Scientist: The target is a chemoreceptor zinc-binding domain-containing protein from Pseudomonadota: MKRIDIDSAIRLHTQWRRQFLNAFAGGAYADMPLSEHRGCTLGKMLNDAQGTYVASPEYKELVAIHDRFHALANDIVDLSNNGLGDSADLLLPELNEASHQLVGHLDKLREQR

The starting design is a 90-residue minibinder: MKMSRKEEREERERKYKELQVIIAILMIIIAILKIIISILEIKKAILEAEGSKEAKREIKKVNRQIKKVERELFEVKMEYFRANAEAMMQ

Computed backbone of the complex, before any changes:
């Protein structure tokens, strides 16, 4: 099992945020591909590292925040695609908070190395 | 002069928290503007049911008020999106 490369994880999450924001600035969330949390590159890294970190409270929290971030992103896309754009718009602050918490936890793990 | 990595993180955190306050204020303003539109739409529906000449003139005034509030709502929504986009970059 490979250890998590924290710097790469932060870069991948930041890249995903930019893609999401670019789709939003283009006027439609529908241009952003839906992704399962297991299918994203960070999700794959977390799954691959699970045996190394399984007892860590920080790892469990990281997985939970990562799952919540993708659930929110998928909810926003689903709501927008079903004509509920106002409801999708209201989820943006929650997405921002999940993203902010994810980066914060990744930074915390980086400092612990 | 270079800022340290810790100082840069602290500046981004301060900016993020500032943006969250702005976003909360904008959400309140959006909710208020939507309520005003709902009240105006109810007033319009009552006037439509009345059907008098006076009611028809009043409907024109209400329609202008709705259009004004809808323009304000659009502008506040754009600020909301801009603030959320900036918060996500932090």
């Amino acid at each position: 099992m490979k250890r998590i490369d924290i710097d790469s994880a932060i870069r991948l999450h930041t890249q995903w945020r930019r893609q999401f924001l670019n789709a939003f600035a283009g006027g439609a969330y529908a241009d952003m591909p839906l992704s399962e949390h297991r299918g994203c590159t960070l999700g794959k890294m977390l799954n691959d590292a699970q045996g190394t970190y399984v007892a860590s409270p920080e790892y469990k929290e990281l997985v939970a925040i990562h799952d919540r971030f993708h659930a929110l992103a998928n909810d926003i896309v689903d709501l927008s695609n079903n004509g509920l754009g106002d409801s999708a718009d209201l989820l943006l602050p929650e997405l921002n908070e999940a993203s902010h918490q994810l980066v914060g936890h990744l930074d915390k793990l980086r400092e612990q190395r | 002069m270079k800022m340290s990595r810790k100082e840069e993180r602290e500046e981004r955190e301060r900016k993020y928290k500032e943006l969250q306050v702005i976003i909360a204020i904008l959400m309140i303003i959006i909710a208020i503007l939507k309520i005003i539109i709902s009240i105006l739409e109810i007033k319009k529906a009552i006037l439509e049911a009345e059907g008098s000449k006076e009611a028809k003139r009043e409907i024109k005034k209400v329609n202008r008020q709705i259009k004004k509030v809808e323009r304000e709502l659009f502008e506040v929504k754009m600020e909301y999106f801009r603030a959320n986009a900036e918060a996500m970059m932090q």

How does it sit?

Colleague: Every structure and outcome here reflects a computed view of the interface, not a laboratory measurement. On the binder's first helix, R9 pairs with target E111, E13 and Y16 meet target H100, and I23 touches target P93. Binder K34 and K77 form salt bridges with target D86. On the second helix, Y80, F81 and N84 cover a patch around target L92, while M88 and M89 in the tail loop reach target R17 and L21.

Scientist: Call the best design so far the template, and take residues as the binder's unless marked as the target's. N84 touches target L92 and hydrogen-bonds to target N96; M88 lies against target R17, F20, L95 and N96. Does N84I+M88Y improve predicted affinity?

Colleague: No, predicted affinity drops. I84 touches target L92 and P93 but loses the hydrogen bonds. Y88 bonds to the backbone of target N96 but leaves target F20 and L95. Either loss could matter.

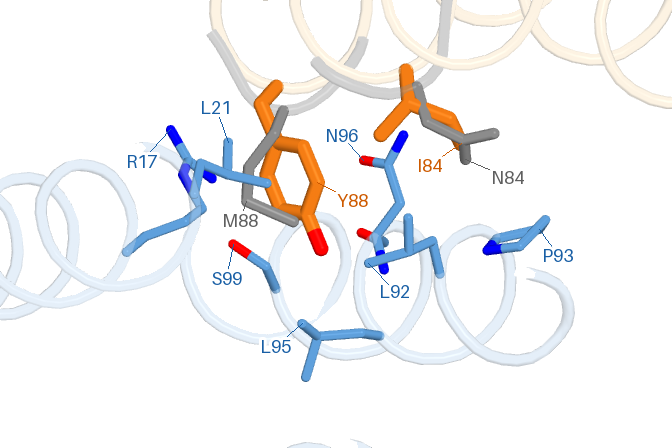
N84I+M88Y near target R17, L92 and N96, with old side chains gray, new ones orange and target residues blue. Throughout, dashed lines are the polar contacts of just the one model drawn; only those that persist from model to model count as bonds in the text.

Scientist: Does E75K+Y80L+M89P damage the interface? E75 has no regular partner, Y80 rests on target D89 and P93 and bonds to the former's backbone, and M89 touches target L21.

Colleague: Yes, modelled binding suffers badly, and the binder cannot be placed reliably. Leucine lacks tyrosine's ring and hydroxyl, which is one possible cause.

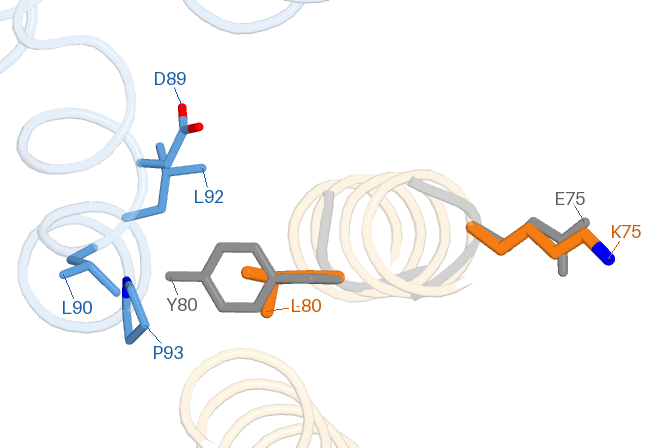
Y80L and E75K overlaid on the template's pose, near target D89, L92 and P93.

Scientist: E13 hydrogen-bonds to target H100, Q20 has no lasting contact, and A87 grazes target N96. Is E13H+Q20E+A87L harmful or helpful?

Colleague: Very harmful in the prediction, which leaves the binding position uncertain. E20 might repel target E97, or L87 might crowd target N96.

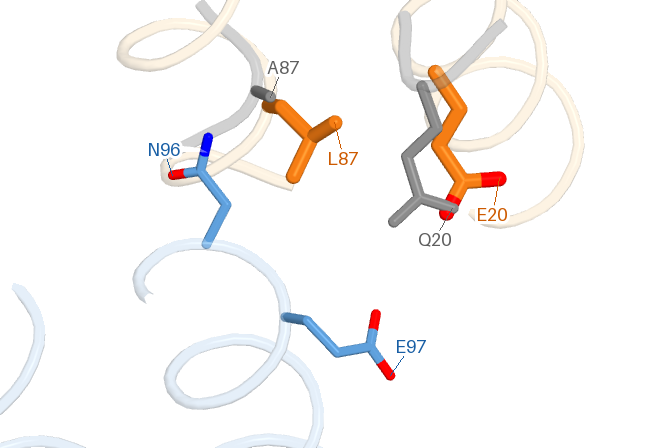
Q20E and A87L with target N96 and E97.

Scientist: Does Y80I+F81Y+M89W raise predicted affinity? Y80 bonds to target D89, F81 sits against target F24, D89 and L92, and M89 meets target L21.

Colleague: No, computed affinity falls sharply, with no dependable arrangement. Isoleucine cannot supply Y80's side-chain hydrogen bond, though the other mutations may contribute.

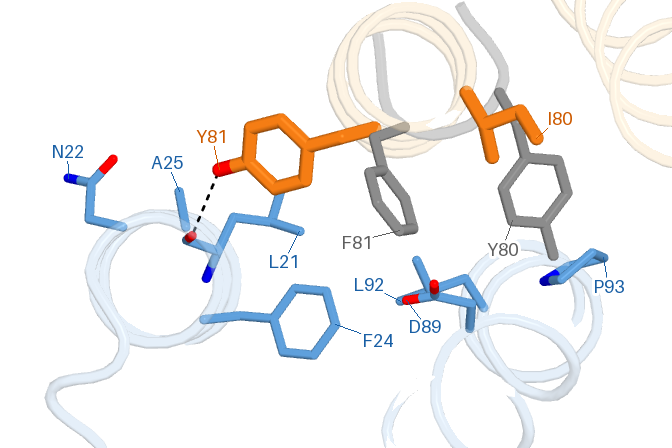
F81Y and Y80I among target F24, D89, L92 and P93.

Scientist: E8 and E50, on the first helix, lack steady partners, while N84 bonds to target N96. Does E8R+E50A+N84Q hurt the interface?

Colleague: Yes, binding is expected to suffer. Q84 keeps those bonds, and it and M27 gain target P93. However, Y80 no longer rests against target D89, and M89 leaves target L21. Perhaps the longer amide disturbs its neighbours' fit.

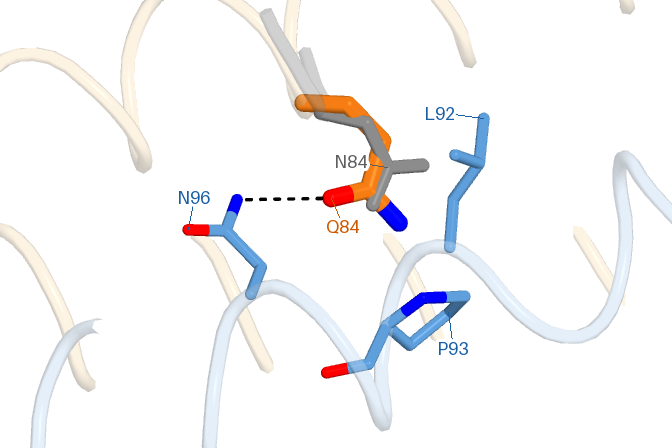
N84Q beside target L92, P93 and N96.

Scientist: Does A24P+Y80F+M89P help or harm the complex? A24 has no stable contact, Y80 bonds to target D89, and M89 touches target L21.

Colleague: It harms the modelled complex. The binder shifts, with F80 against target D89 and L92 but lacking the hydrogen bond, and P89 only brushing target T14. A85 takes over M88's backbone bond to target R17. The missing hydroxyl may matter, but the prolines confound that reading.

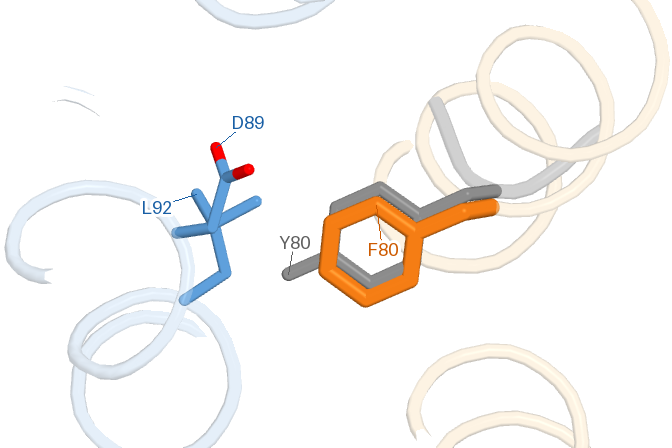
Y80F near target D89 and L92, with the old binder overlaid on the new pose.

Scientist: E13 bonds to target H100, Y80 to target D89, and M88's backbone to target R17. Is E13F+Y80Q+M88Q expected to bind more tightly?

Colleague: No, predicted affinity is far lower, and no trustworthy placement emerges. The polar glutamines may cover the target's hydrophobic surface poorly, and phenylalanine cannot replace E13's hydrogen bond.

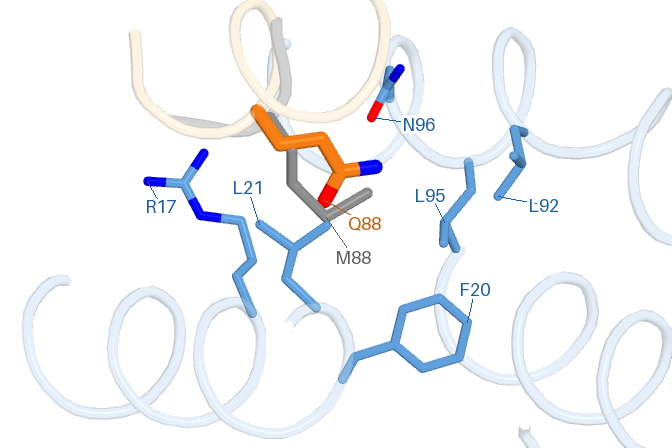
M88Q overlaid on the template's pose, near target R17, F20, L95 and N96.

Scientist: Y16 hydrogen-bonds to target E97 and leans on target H100, while Y80 meets target D89 and P93. Does Y16S+Y80I damage the interface?

Colleague: Yes, predicted binding suffers severely, leaving the docking unclear. Each helix loses a ring that both covers surface and hydrogen-bonds, which smaller side chains probably cannot match.

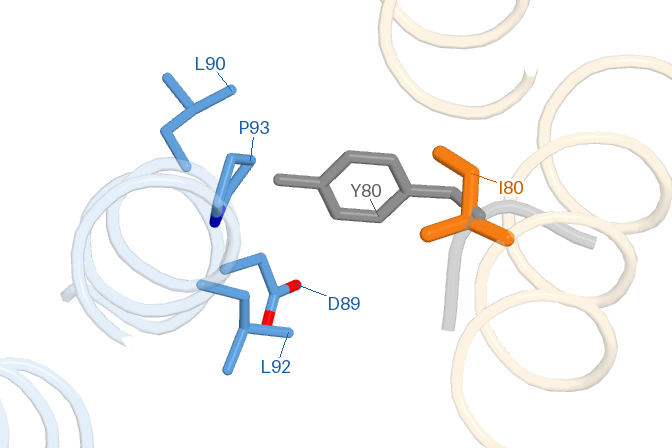
Y80I on the template's pose, beside target D89, L90, L92 and P93.

Scientist: Is F81M+N84Y+Q90Y helpful or harmful? F81 touches target F24, D89 and L92, N84 bonds to target N96, and terminal Q90 skims target R17.

Colleague: Strongly harmful, as computed, with no reliable geometry. Tyrosine may be too bulky at 84, and flexible methionine may substitute poorly for a flat ring at 81.

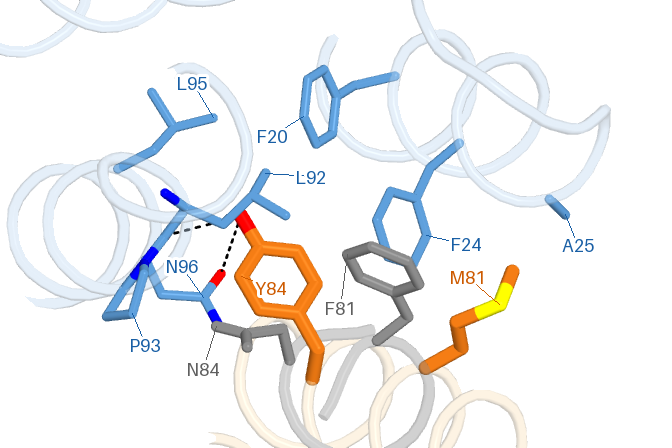
N84Y and F81M among target F24, L92 and N96.

Scientist: Does F81Y+A85V+M89P improve predicted affinity? F81 has those same partners, A85 only grazes target L21, and M89 rests against it.

Colleague: Yes, predicted affinity improves, and this becomes the template. The pose shifts. Y81 keeps the ring's partners, adds target A25 and hydrogen-bonds to target D89. V85 fits against target L21 and N22, and its backbone and N84's bond to target R17. P89 has no steady contact, while M88 trades target L95 and N96 for target H100 and V103. The hydroxyl and the larger nonpolar side chain at 85 plausibly help together. F81Y and M89P also appear in losing variants, but those all replace Y80.

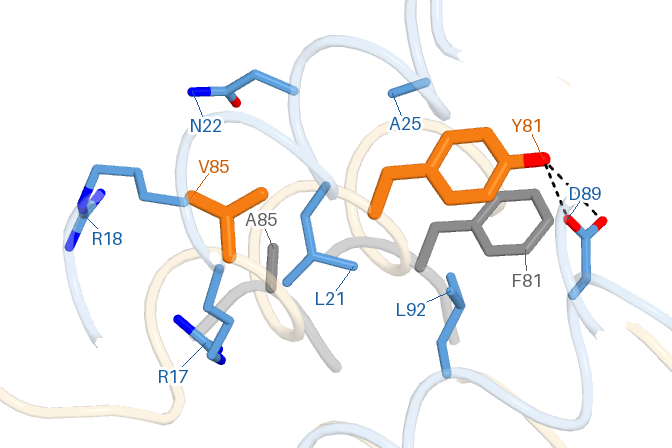
F81Y and A85V with target R17, L21, N22, A25 and D89.

Scientist: E8 has no regular partner, R9 forms a salt bridge with target E111, and Q90 now brushes target T14 and R18. Does E8R+R9Y+Q90N damage the interface?

Colleague: No, it is predicted to benefit binding, and all three mutations carry forward. R8 has no steady partner here, Y9 gives up the salt bridge and grazes target D107, and N90 just reaches target T14. These contacts don't explain the gain.

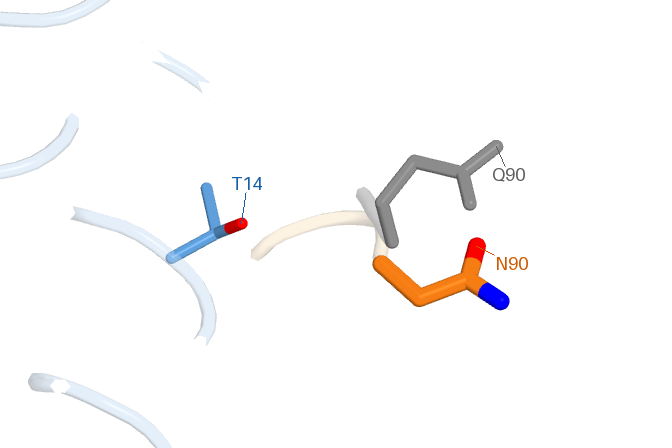
Q90N beside target T14.

Scientist: Is R12Y+E13Y+N84V harmful or helpful? R12 pairs with target D107, E13 bonds to target H100, and N84's side chain bonds to target N96.

Colleague: Very harmful to the predicted complex. Both tyrosines merely skim target H100. V84 retains the backbone bonds and touches target L21 and L92, but has no amide to offer. Nonpolar contact seems a poor exchange for these polar pairings.

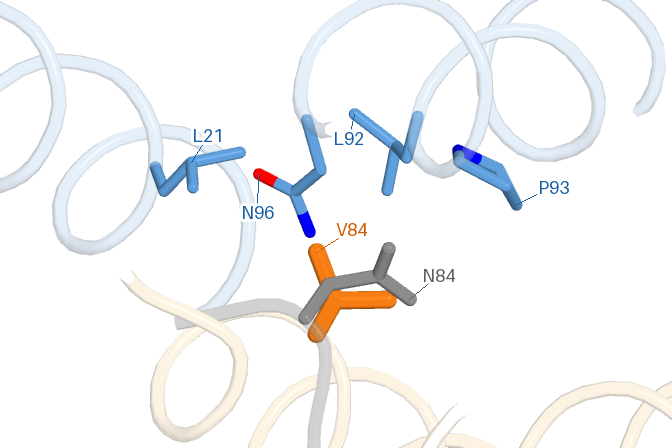
N84V among target L21, L92, P93 and N96.

Scientist: L19 and A24 lie in the first helix, neither in steady contact with the target. Does L19A+A24P increase predicted affinity?

Colleague: Yes, computed affinity rises, making this the template. Neither new residue engages the target. Elsewhere, R5 gains a salt bridge with target D7 and contact with target R110, and R12 reaches target V103, while E13 and Y16 lose some contact. Proline usually disrupts helices, so a subtle reshaping may be responsible, but that is conjecture.

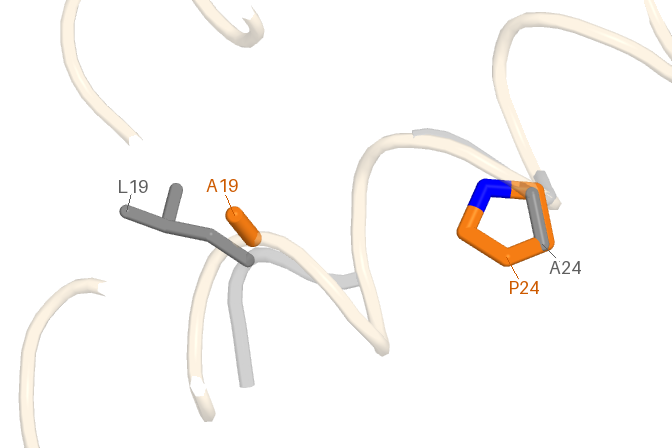
L19A+A24P, with no target residue close enough to draw.

Scientist: Y16 now lies against target N96, E97 and H100, M88 against target R17, H100 and V103, and P89 grazes target T14 and R18. Does Y16E+M88Y+P89Y impair the interface?

Colleague: Yes, modelled binding suffers greatly. Y88 touches target N96 and H100, and Y89 meets target T14, H100 and V103, but E16 has no lasting partner and E13 loses its hydrogen bond. The tail contacts apparently cannot compensate, and E16 may be repelled by target E97.

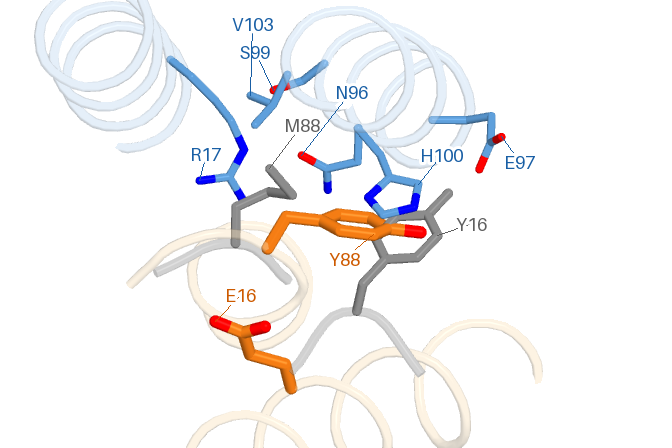
M88Y and Y16E near target R17, N96, E97 and H100.

Scientist: Does N84E+N90Q harm or help? N84 engages target R17, L92 and N96, and N90 now hydrogen-bonds to target R18.

Colleague: It does great harm in the prediction, with no credible placement. Glutamate would put a charge beside target L92 and remove a side-chain hydrogen-bond donor, likely a bigger disturbance than lengthening residue 90.

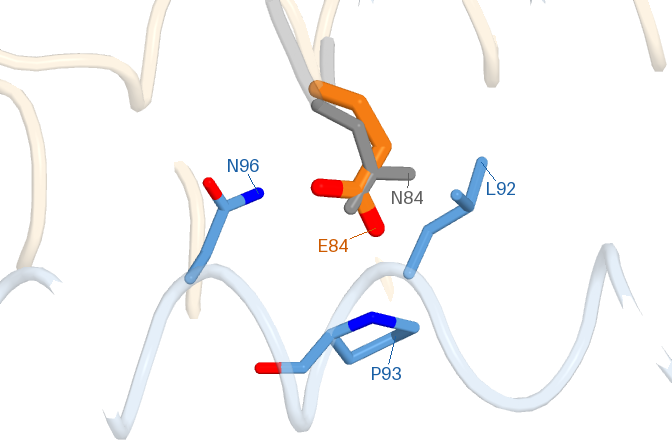
N84E overlaid on the template's pose, near target L92, P93 and N96.

Scientist: Y16 bonds to target E97, Y81 spans target F24, A25, D89 and L92, and V85 touches target R18, L21 and N22. Does Y16Q+Y81V+V85L strengthen predicted binding?

Colleague: No, expected affinity drops steeply, and the binder's position is unresolved. Removing two aromatic rings probably costs packing and hydrogen bonds, so L85 cannot be judged separately.

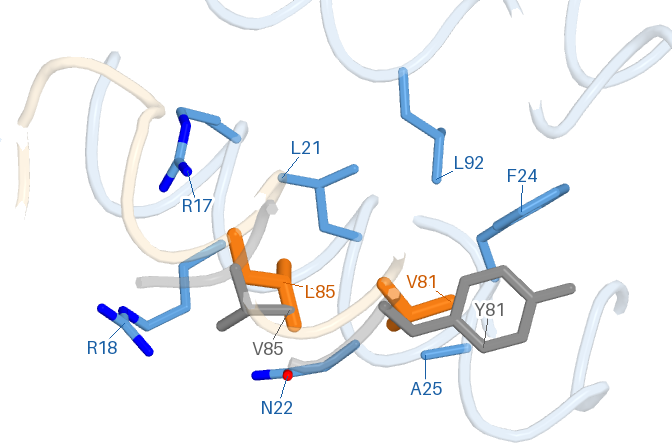
Y81V and V85L on the template's pose, near target L21, N22, F24 and L92.

Scientist: Does Y80I+N84L+N90R damage the interface? The existing side chains hydrogen-bond to target D89, N96 and R18, respectively.

Colleague: Yes, computed binding suffers heavily. The binder moves, putting I80 on target F24 and L84 on target L21 and N96. R90 has no stable partner, and R5 loses its contacts. The lost hydrogen bonds may set the binder's alignment, and target R18 may repel the arginine.

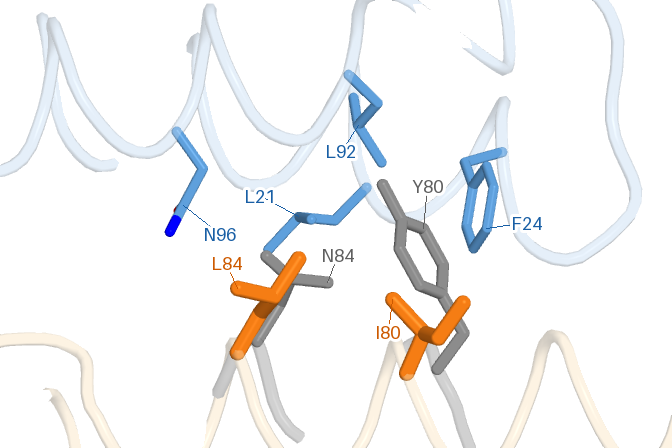
N84L and Y80I near target L21, F24 and N96, with the old binder overlaid on the new pose.

Scientist: N84 bonds to target N96, A87 rests against it, and M88 covers target R17, H100 and V103. Is N84M+A87R+M88Y helpful or harmful?

Colleague: Harmful, as modelled. M84 keeps the backbone bonds and touches target L21, L92 and P93, but loses the side-chain bond. R87 finds no steady partner, and Y88 touches only target N96. The extra packing at 84 seems insufficient to offset those losses.

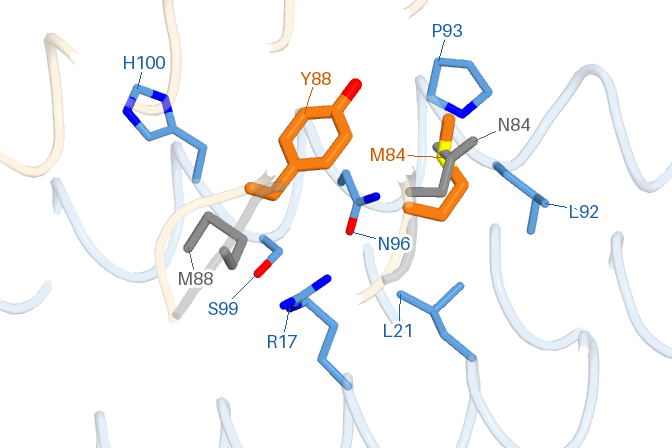
N84M and M88Y among target R17, L21, L92, N96 and H100.

Scientist: Y80 covers target D89, L92 and P93, and N90 bonds to target R18. Does Y80V+N90Y improve predicted affinity?

Colleague: No, predicted affinity falls a long way, and the docking is uncertain. Valine is probably too short to cover Y80's patch, though losing the amide at 90 may also count.

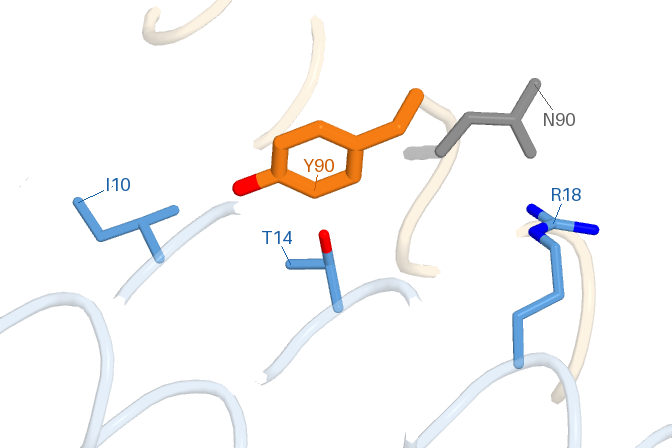
N90Y on the template's pose, beside target I10, T14 and R18.

Scientist: Which design is best overall?

Colleague: The one carrying E8R+R9Y+L19A+A24P+F81Y+A85V+M89P+Q90N. It is predicted to be far better than the start, and its interface is modelled with confidence.

Its sequence is: MKMSRKERYEERERKYKEAQVIIPILMIIIAILKIIISILEIKKAILEAEGSKEAKREIKKVNRQIKKVERELFEVKMEYYRANVEAMPN

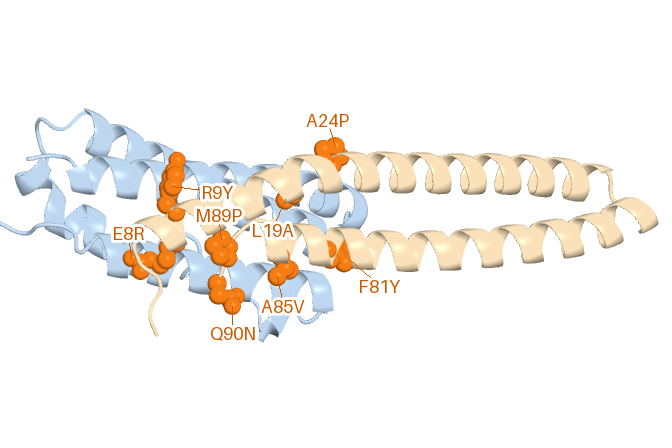
The whole final complex, with the target pale blue, the binder pale orange and side chains that differ from the start as orange spheres.

Scientist: What does this target want from a binder?

Colleague: No mutation appears alone, so individual preferences are inferences. The predictions favor tyrosines that combine packing with a hydrogen bond: Y16 against target E97 and H100, Y80 against target D89, L92 and P93, and Y81 between target F24 and D89. They favor a short, neutral amide at 84 for target N96, since every variant replacing N84 fares worse, even with glutamine. Compact, hydrophobic V85 suits target L21 and N22, and flexible M88 suits target R17, H100 and V103.

Around that centre, the favored design matches charges: R5 and R8 with target D7, R12 with target D107, K34 and K77 with target D86, and E86 with target R18. E13 and N90 add hydrogen bonds to target H100 and R18.

The predictions argue against smaller side chains at 16 and 80, non-aromatic ones at 81, hydrophobic, bulky or acidic ones at 84, rings at 13, and tyrosine or glutamine at 88. They favor adding packing while keeping the central hydrogen bonds intact.